The target is the transcriptional coactivator p15 (PC4) C-terminal domain-containing protein from Amygdalobacter.

Target sequence: MDTQTTSTNRRREPNETVKFVIKRHIAVLSEANSGWKRELNIVAWNDGPERYDIRDWNPEHKKMGRGIGLNENEVTALVKALSA

Starting nanobody, numbered sequentially along the chain: QVQLQESGGGLVQAGGSLRLSCAASGHTSDILVMGWFRQAPGKEREFVGAIFWFIGSTSYADSVKDRFTISRDNAKNTVYLEMNNLKPEDTAVYYCAAAEKIPLRLDPASKYDYWGQGTQVTVSS

Modelled complex:
Amino acid sequence: MDTQTTSTNRRREPNETVKFVIKRHIAVLSEANSGWKRELNIVAWNDGPERYDIRDWNPEHKKMGRGIGLNENEVTALVKALSA
Amino acid sequence: QVQLQESGGGLVQAGGSLRLSCAASGHTSDILVMGWFRQAPGKEREFVGAIFWFIGSTSYADSVKDRFTISRDNAKNTVYLEMNNLKPEDTAVYYCAAAEKIPLRLDPASKYDYWGQGTQVTVSS
Repeated sequence: MDTQTTSTNRRREPNETVKFVIKRHIAVLSEANSGWKRELNIVAWNDGPERYDIRDWNPEHKKMGRGIGLNENEVTALVKALSA
Repeated sequence: QVQLQESGGGLVQAGGSLRLSCAASGHTSDILVMGWFRQAPGKEREFVGAIFWFIGSTSYADSVKDRFTISRDNAKNTVYLEMNNLKPEDTAVYYCAAAEKIPLRLDPASKYDYWGQGTQVTVSS
């Protein structure tokens, strides 16, 4: 839910660089003709908590596409659904 | 509802090799991750490595990387820990563990639901 108040709370951080750390590479799911790969990794964003992450990456892992983060319960449910 | 039984421990000279086995029985279809831990006298239980049951990918503690290998034999419901170039500091009771969830971190012992009884590995210099 929106935590913004009507006060002076800043909406935009002065640092526009997204920080990330790929904690573990798990799998390449697909590769595009451009060389970009859709990967499953564990990633920490902006010093935040680790999450499973499905996302497109360039070959050098310096540029990223859009993706989705998953918690432990979501990944567990996914694996069980596909294994049934 | 899962039972784990380790075997293969023993005495080995430094630089030697040893292979541990962990046989799983019971409701093994619920297992998603298998792990190996070890505990030296007077120390906390330490993560050694783990294998994702269905995809076969592995992860290892830095102290054993490149010396230890985890594998799975589908036909026997068994996981192996192949230990090479053993050092006296590898001396410990080795435990097999299993988890019914896919944890974000593989190294906390609290993430594992079932445990074996342990098998002693002693590495002499």

All structures and binding outcomes here are predictions, with no experimental measurement behind them.

## Design 1: positions 54, 102 and 104

The swaps F54L in CDR2 and I102F and L104H in CDR3 made predicted binding weaker than that of the starting nanobody. Neither molecule could be placed reliably on the target, so no contacts explained the difference. The starting sequence was kept.

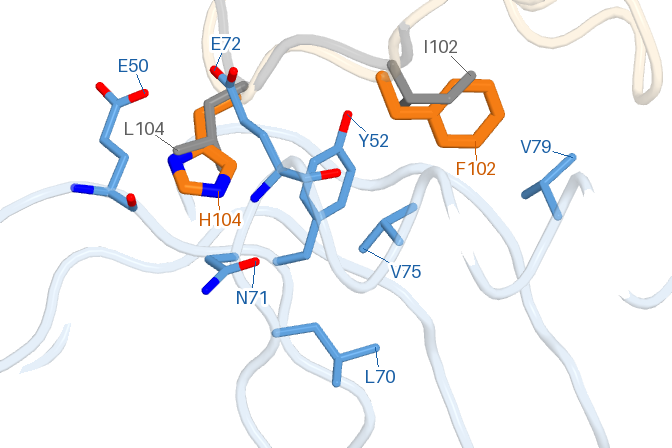
L104H and I102F beside target Tyr52, Glu72 and Val75, with old side chains in gray, new ones in orange and target residues in blue. In every panel, a dashed line is a polar contact in that particular model; the description keeps to bonds found in a majority of the models.

## Design 2: positions 102, 104 and 106

With I102F, L104E and L106E, all in CDR3, predicted binding was weaker than at the start. Replacing leucines with glutamates made the loop more acidic and less hydrophobic, but the binding mode remained uncertain and no single swap could be blamed. All were dropped.

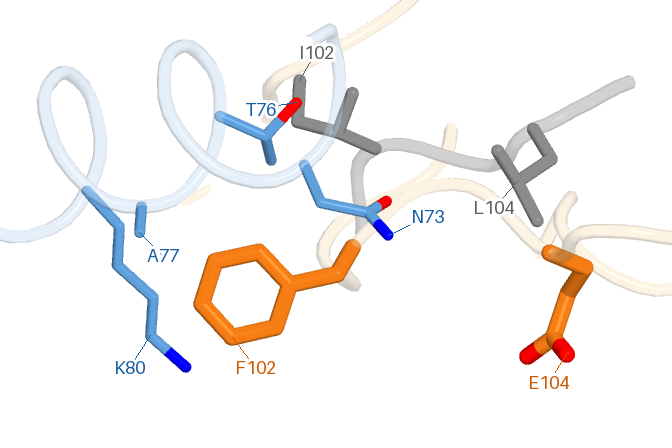
I102F and L104E near target Asn73, Thr76 and Lys80, with the old binder laid onto the new pose.

## Design 3: position 104

L104N alone weakened predicted binding. Asparagine is close to leucine in size but polar, so the result hinted that this position benefited from a nonpolar surface, although no dependable structure showed why. The starting nanobody remained the best design so far.

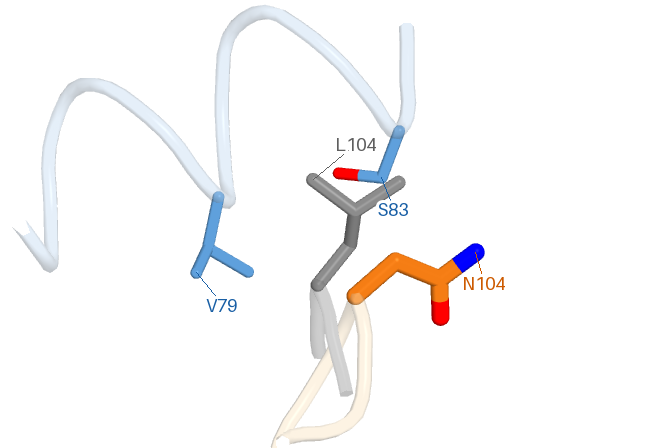
L104N near target Val79 and Ser83, with the old binder laid onto the new pose.

## Design 4: position 103

Predicted binding became stronger with P103Y in CDR3. The nanobody now took up a defined position, in which its Tyr103 lay against target Glu72 and formed a backbone hydrogen bond to target Tyr52. Proline restricts the backbone and lacks an amide hydrogen, so removing it may have let the loop pair with the target's strand. This became the best design so far.

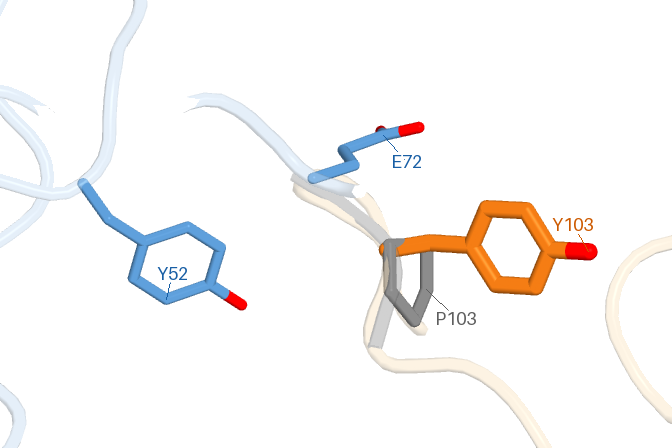
P103Y with target Tyr52 and Glu72.

## Design 5: positions 100 and 104

Adding E100M and L104Q to CDR3 gave weaker predicted binding. Binder Glu100 had only grazed target Thr76 and Lys80, whereas Leu104 had nestled among target Ile42, Glu50, Arg51, Tyr52 and Glu72, with backbone hydrogen bonds to Arg24 and Glu72. The variant had no reliable placement. A polar amide in that well-surrounded position was the likelier cause, though it was not tested separately, and neither swap was kept.

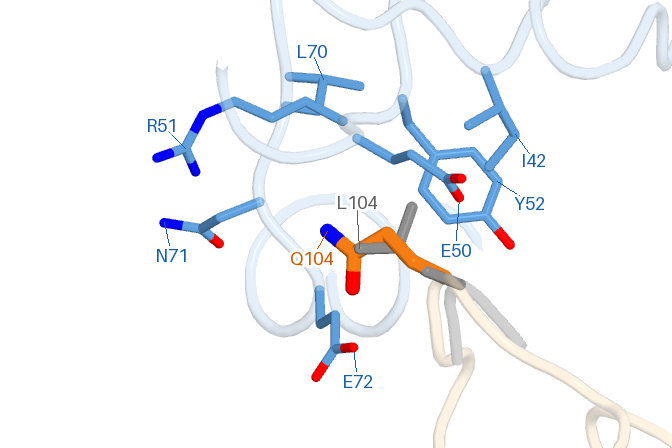
L104Q among target Ile42, Glu50, Arg51, Tyr52 and Glu72.

## Design 6: positions 54, 102 and 104

F54Y, I102L and L104Y together strengthened predicted binding. Binder Tyr54 rested on target Val79 and Ser83, as phenylalanine had. Leu102 kept the hydrophobic contact with target Tyr52, Val75 and Val79 and the backbone bond to Thr76, and added a backbone bond to Tyr52.

Binder Tyr104 gave up target Ile42 but reached Asn71 and gained a hydrogen bond to the backbone of Glu72, consistent with a ring that packs while its hydroxyl finds a polar partner. Binder Lys101 also formed a salt bridge with Glu72. The credit could not be divided, and all three swaps were carried forward.

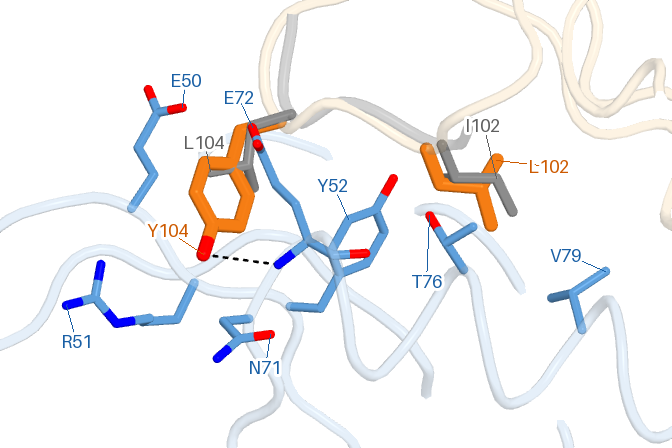
L104Y and I102L with target Arg51, Tyr52, Asn71, Glu72 and Val79.

## Design 7: position 104

Y104K left predicted binding far weaker than in design 6. Binder Tyr104 had been enclosed by target Glu50, Arg51, Tyr52, Asn71 and Glu72, and with lysine the model no longer settled on a binding mode. Despite the nearby glutamates, a flexible, charged chain apparently could not replace the ring and its hydroxyl. Tyrosine stayed.

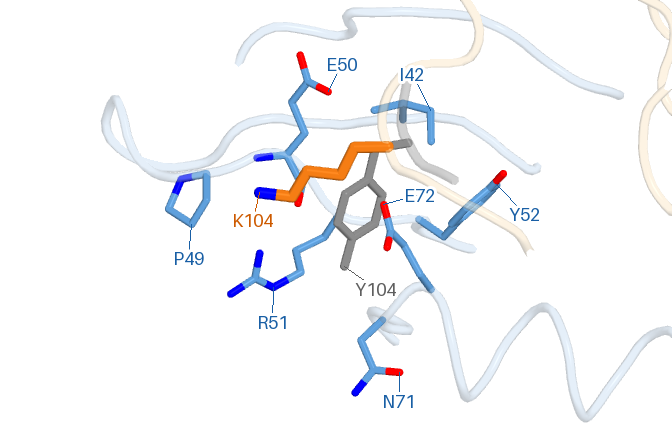
Y104K laid onto the earlier design's pose, near target Glu50, Arg51, Tyr52 and Glu72.

## Design 8: position 104

Predicted binding was far weaker with Y104W. The contacts of binder Tyr104 gave way to an uncertain placement, so aromatic character alone was not enough. The indole may have been too broad for the space beside target Tyr52 and Glu72, and it lacked tyrosine's hydroxyl. The swap was discarded.

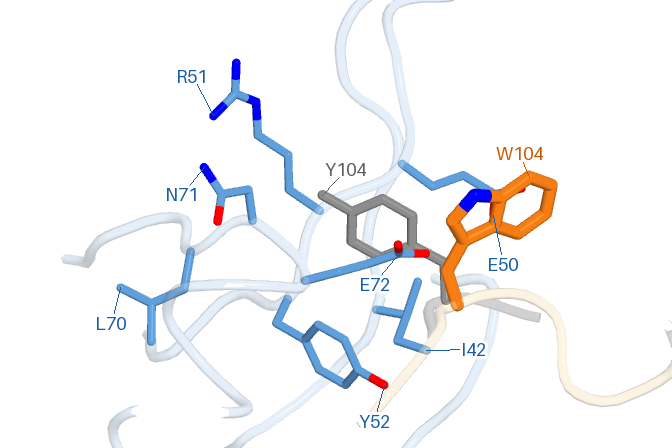
Y104W among target Ile42, Glu50, Tyr52, Asn71 and Glu72.

## Design 9: position 102

The CDR3 swap L102Y made predicted binding much weaker. Binder Leu102 had fitted between target Tyr52 and the helix residues Val75 and Val79, but the tyrosine variant could not be positioned with confidence. This patch had accommodated both isoleucine and leucine, suggesting that a long ring with a polar tip fitted poorly. Leucine was retained.

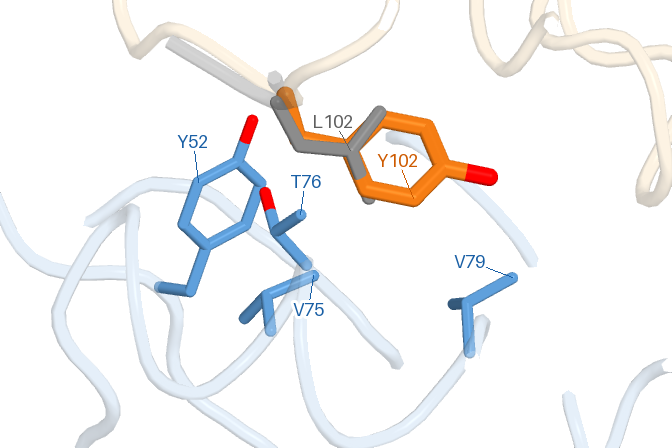
L102Y with target Tyr52, Val75, Thr76 and Val79.

## Design 10: position 103

Y103W left predicted binding essentially unchanged. Like tyrosine, binder Trp103 leaned on target Glu72 and made the backbone hydrogen bond to target Tyr52. That bond needs no particular side chain, which probably explained the tolerance. Design 6 remained the best design so far.

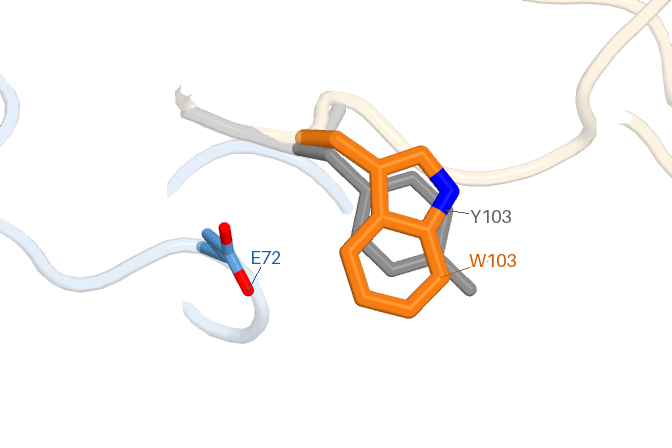
Y103W beside target Glu72.

## Design 11: positions 52 and 106

Combining F52Y in CDR2 with L106F in CDR3 produced stronger predicted binding. Binder Phe52 had touched only target Ile26; tyrosine kept that contact, met the target's own Tyr52, and hydrogen-bonded to it and to Arg24. Binder Phe106 merely brushed those last two residues, whereas leucine had rested on Arg24.

Elsewhere, binder Arg105 reached target Glu50, while Leu32 left Thr76 and Lys101 lost its salt bridge to Glu72. The new hydroxyl was a plausible source of the gain, but was not isolated. Both swaps were kept.

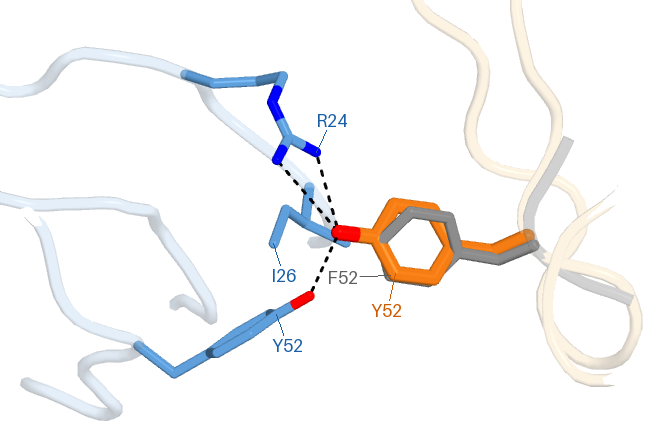
F52Y with target Arg24, Ile26 and Tyr52.

## Design 12: positions 32, 52 and 103

L32F in CDR1, Y52R and Y103R made predicted binding far weaker than in design 11. Binder Phe32 extended its contact from target Lys80 to Thr76 and Val79, and Arg103 gained a salt bridge with Glu72. However, binder Arg52 lost the tyrosine's contacts and put a positive charge close to target Arg24, while binder Ser57 came away from target Ile26. Repulsion may have outweighed the gains, and the set was dropped.

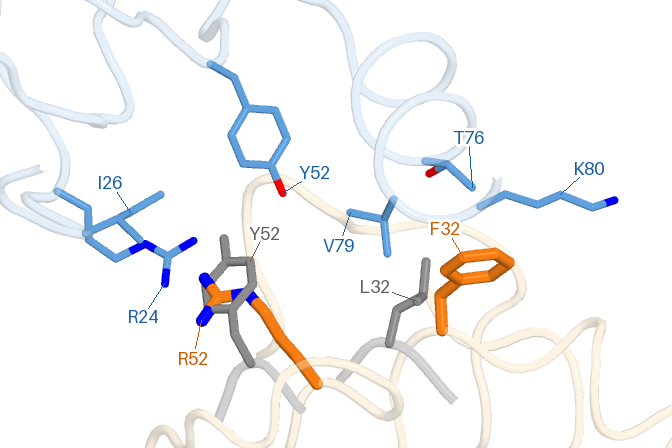
Y52R and L32F with target Arg24, Ile26, Thr76, Val79 and Lys80.

## Design 13: positions 52, 103 and 104

Weaker predicted binding followed Y52L, Y103F and Y104V. Binder Leu52 retained only target Ile26, and Phe103 kept its backbone bond but no longer lay against Glu72. Val104 touched target Ile42 but lost Asn71, the backbone bond to Arg24 and tyrosine's bond to the Glu72 backbone. New contacts, including a salt bridge from binder Lys111 to target Glu72, apparently did not compensate. Design 11 still stood.

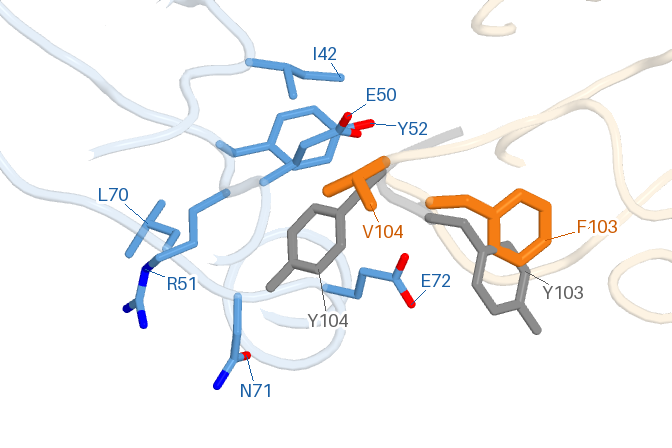
Y104V and Y103F with target Ile42, Tyr52, Asn71 and Glu72.

## Design 14: positions 32, 52 and 108

With L32Q, Y52L and the CDR3 swap P108I, predicted binding was stronger than in design 11. Binder Gln32 lay on target Thr76 and Val79 instead of Lys80. Leu52 again touched only Ile26, but binder Ser59 now hydrogen-bonded to target Arg24, and Lys101 regained its salt bridge with Glu72. Position 108 had no lasting target contact before or after.

Some contacts disappeared, including the backbone bond from binder Tyr104 to target Arg24, so the gain had no clear single explanation. It did show that tyrosine at binder position 52 was dispensable in this setting. All three swaps entered the best design so far.

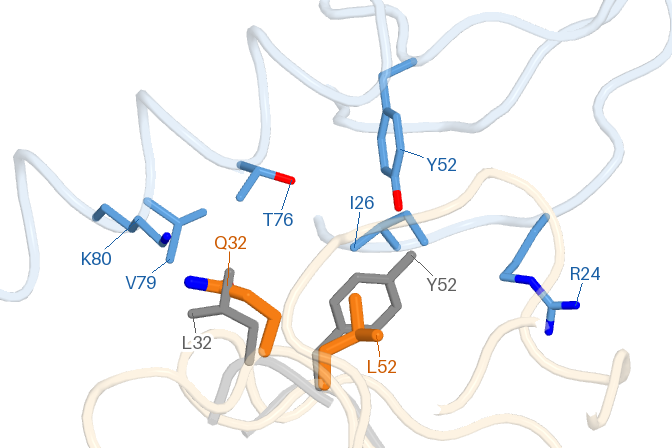
L32Q and Y52L with target Arg24, Ile26, Thr76 and Val79.

## Design 15: position 106

Restoring leucine with F106L made little difference to predicted binding. Binder Phe106 had by now settled against target Arg24 and Ile42; leucine reached only Arg24. Binder Leu52 and Ser59 lost their contacts, while Ile55 met target Val79 and Tyr104 recovered its backbone bond to Arg24. These shifts seemed to balance, and phenylalanine stayed.

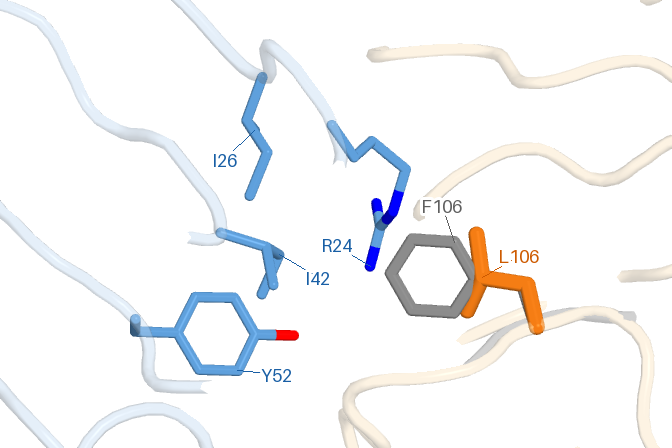
F106L with target Arg24, Ile26, Ile42 and Tyr52.

## Design 16: position 101

K101N in CDR3 weakened predicted binding sharply. Binder Lys101 had lain along target Glu72, forming a salt bridge with it and a hydrogen bond to Asn73. With the shorter, neutral asparagine, no trustworthy complex emerged. Charge and reach probably both mattered, although design 11 had managed without the salt bridge. Lysine was kept.

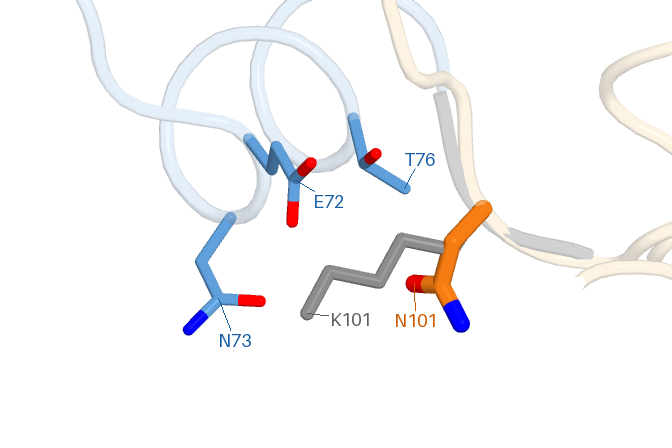
K101N laid onto the earlier design's pose, near target Glu72, Asn73 and Thr76.

## Design 17: positions 59, 101 and 104

Predicted binding became far weaker with S59T in CDR2, K101Q and Y104G. The swaps altered the serine bonded to target Arg24, removed the charge facing Glu72 and deleted the ring beside target Tyr52. The placement became uncertain, in keeping with earlier losses at binder positions 101 and 104, though individual effects were inseparable. None was adopted.

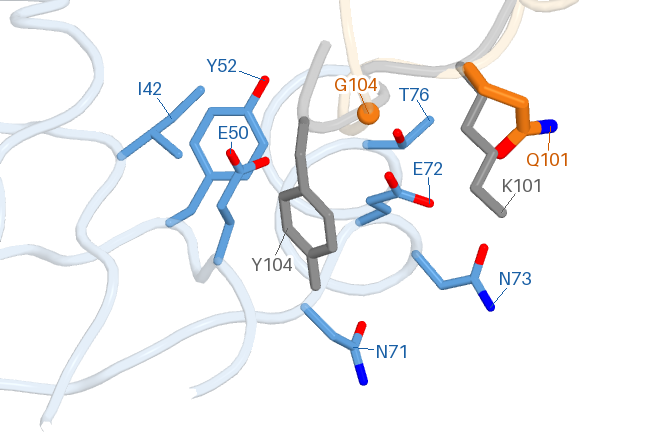
Y104G and K101Q laid onto the earlier design's pose, near target Tyr52, Asn71, Glu72 and Asn73.

## Design 18: positions 52, 57 and 106

L52V and S57A in CDR2, together with F106Y, gave much weaker predicted binding and no dependable binding mode. Binder Leu52 and Ser57 had both touched target Ile26, the serine also bonding to its backbone, and Phe106 had rested on Arg24 and Ile42. Trimming the side chains around Ile26, or bringing a hydroxyl toward nonpolar Ile42, could each have contributed. The swaps were discarded.

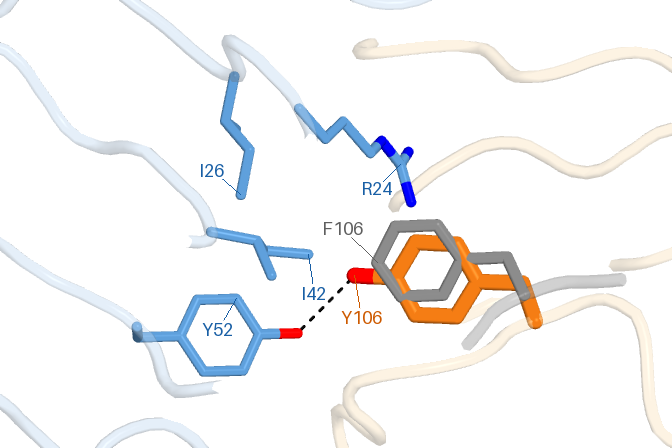
F106Y with target Arg24, Ile26, Ile42 and Tyr52.

## What the predictions favor

The best overall was design 14, carrying L32Q, F52L, F54Y, I102L, P103Y, L104Y, L106F and P108I. Its predicted binding was far stronger than the starting nanobody's, and its interface was modelled with moderate confidence.

Final sequence: QVQLQESGGGLVQAGGSLRLSCAASGHTSDIQVMGWFRQAPGKEREFVGAILWYIGSTSYADSVKDRFTISRDNAKNTVYLEMNNLKPEDTAVYYCAAAEKLYYRFDIASKYDYWGQGTQVTVSS

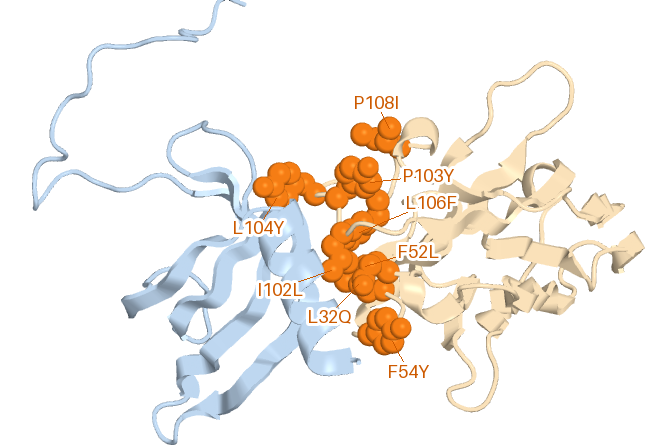
The final complex, with the target in pale blue, the binder in pale orange and side chains that differ from the start as orange spheres.

The predictions favor an interface centered on binder residues 101 to 104: lysine at 101 facing target Glu72 and Asn73; a branched aliphatic residue at 102 against target Tyr52, Val75 and Val79; tyrosine or tryptophan at 103, with its backbone bonded to target Tyr52; and tyrosine at 104, between the target's Glu50–Tyr52 segment and Asn71–Glu72.

Around this core, with less direct evidence, they favor binder Gln32 and Tyr54 on the target helix, Leu52 and Ser57 at target Ile26, and Ser59 and a phenylalanine or leucine at 106 beside target Arg24. They disfavor asparagine at binder position 101, tyrosine at 102, proline at 103, lysine, tryptophan or asparagine at 104, and probably a positive charge at 52, next to the target's Arg24.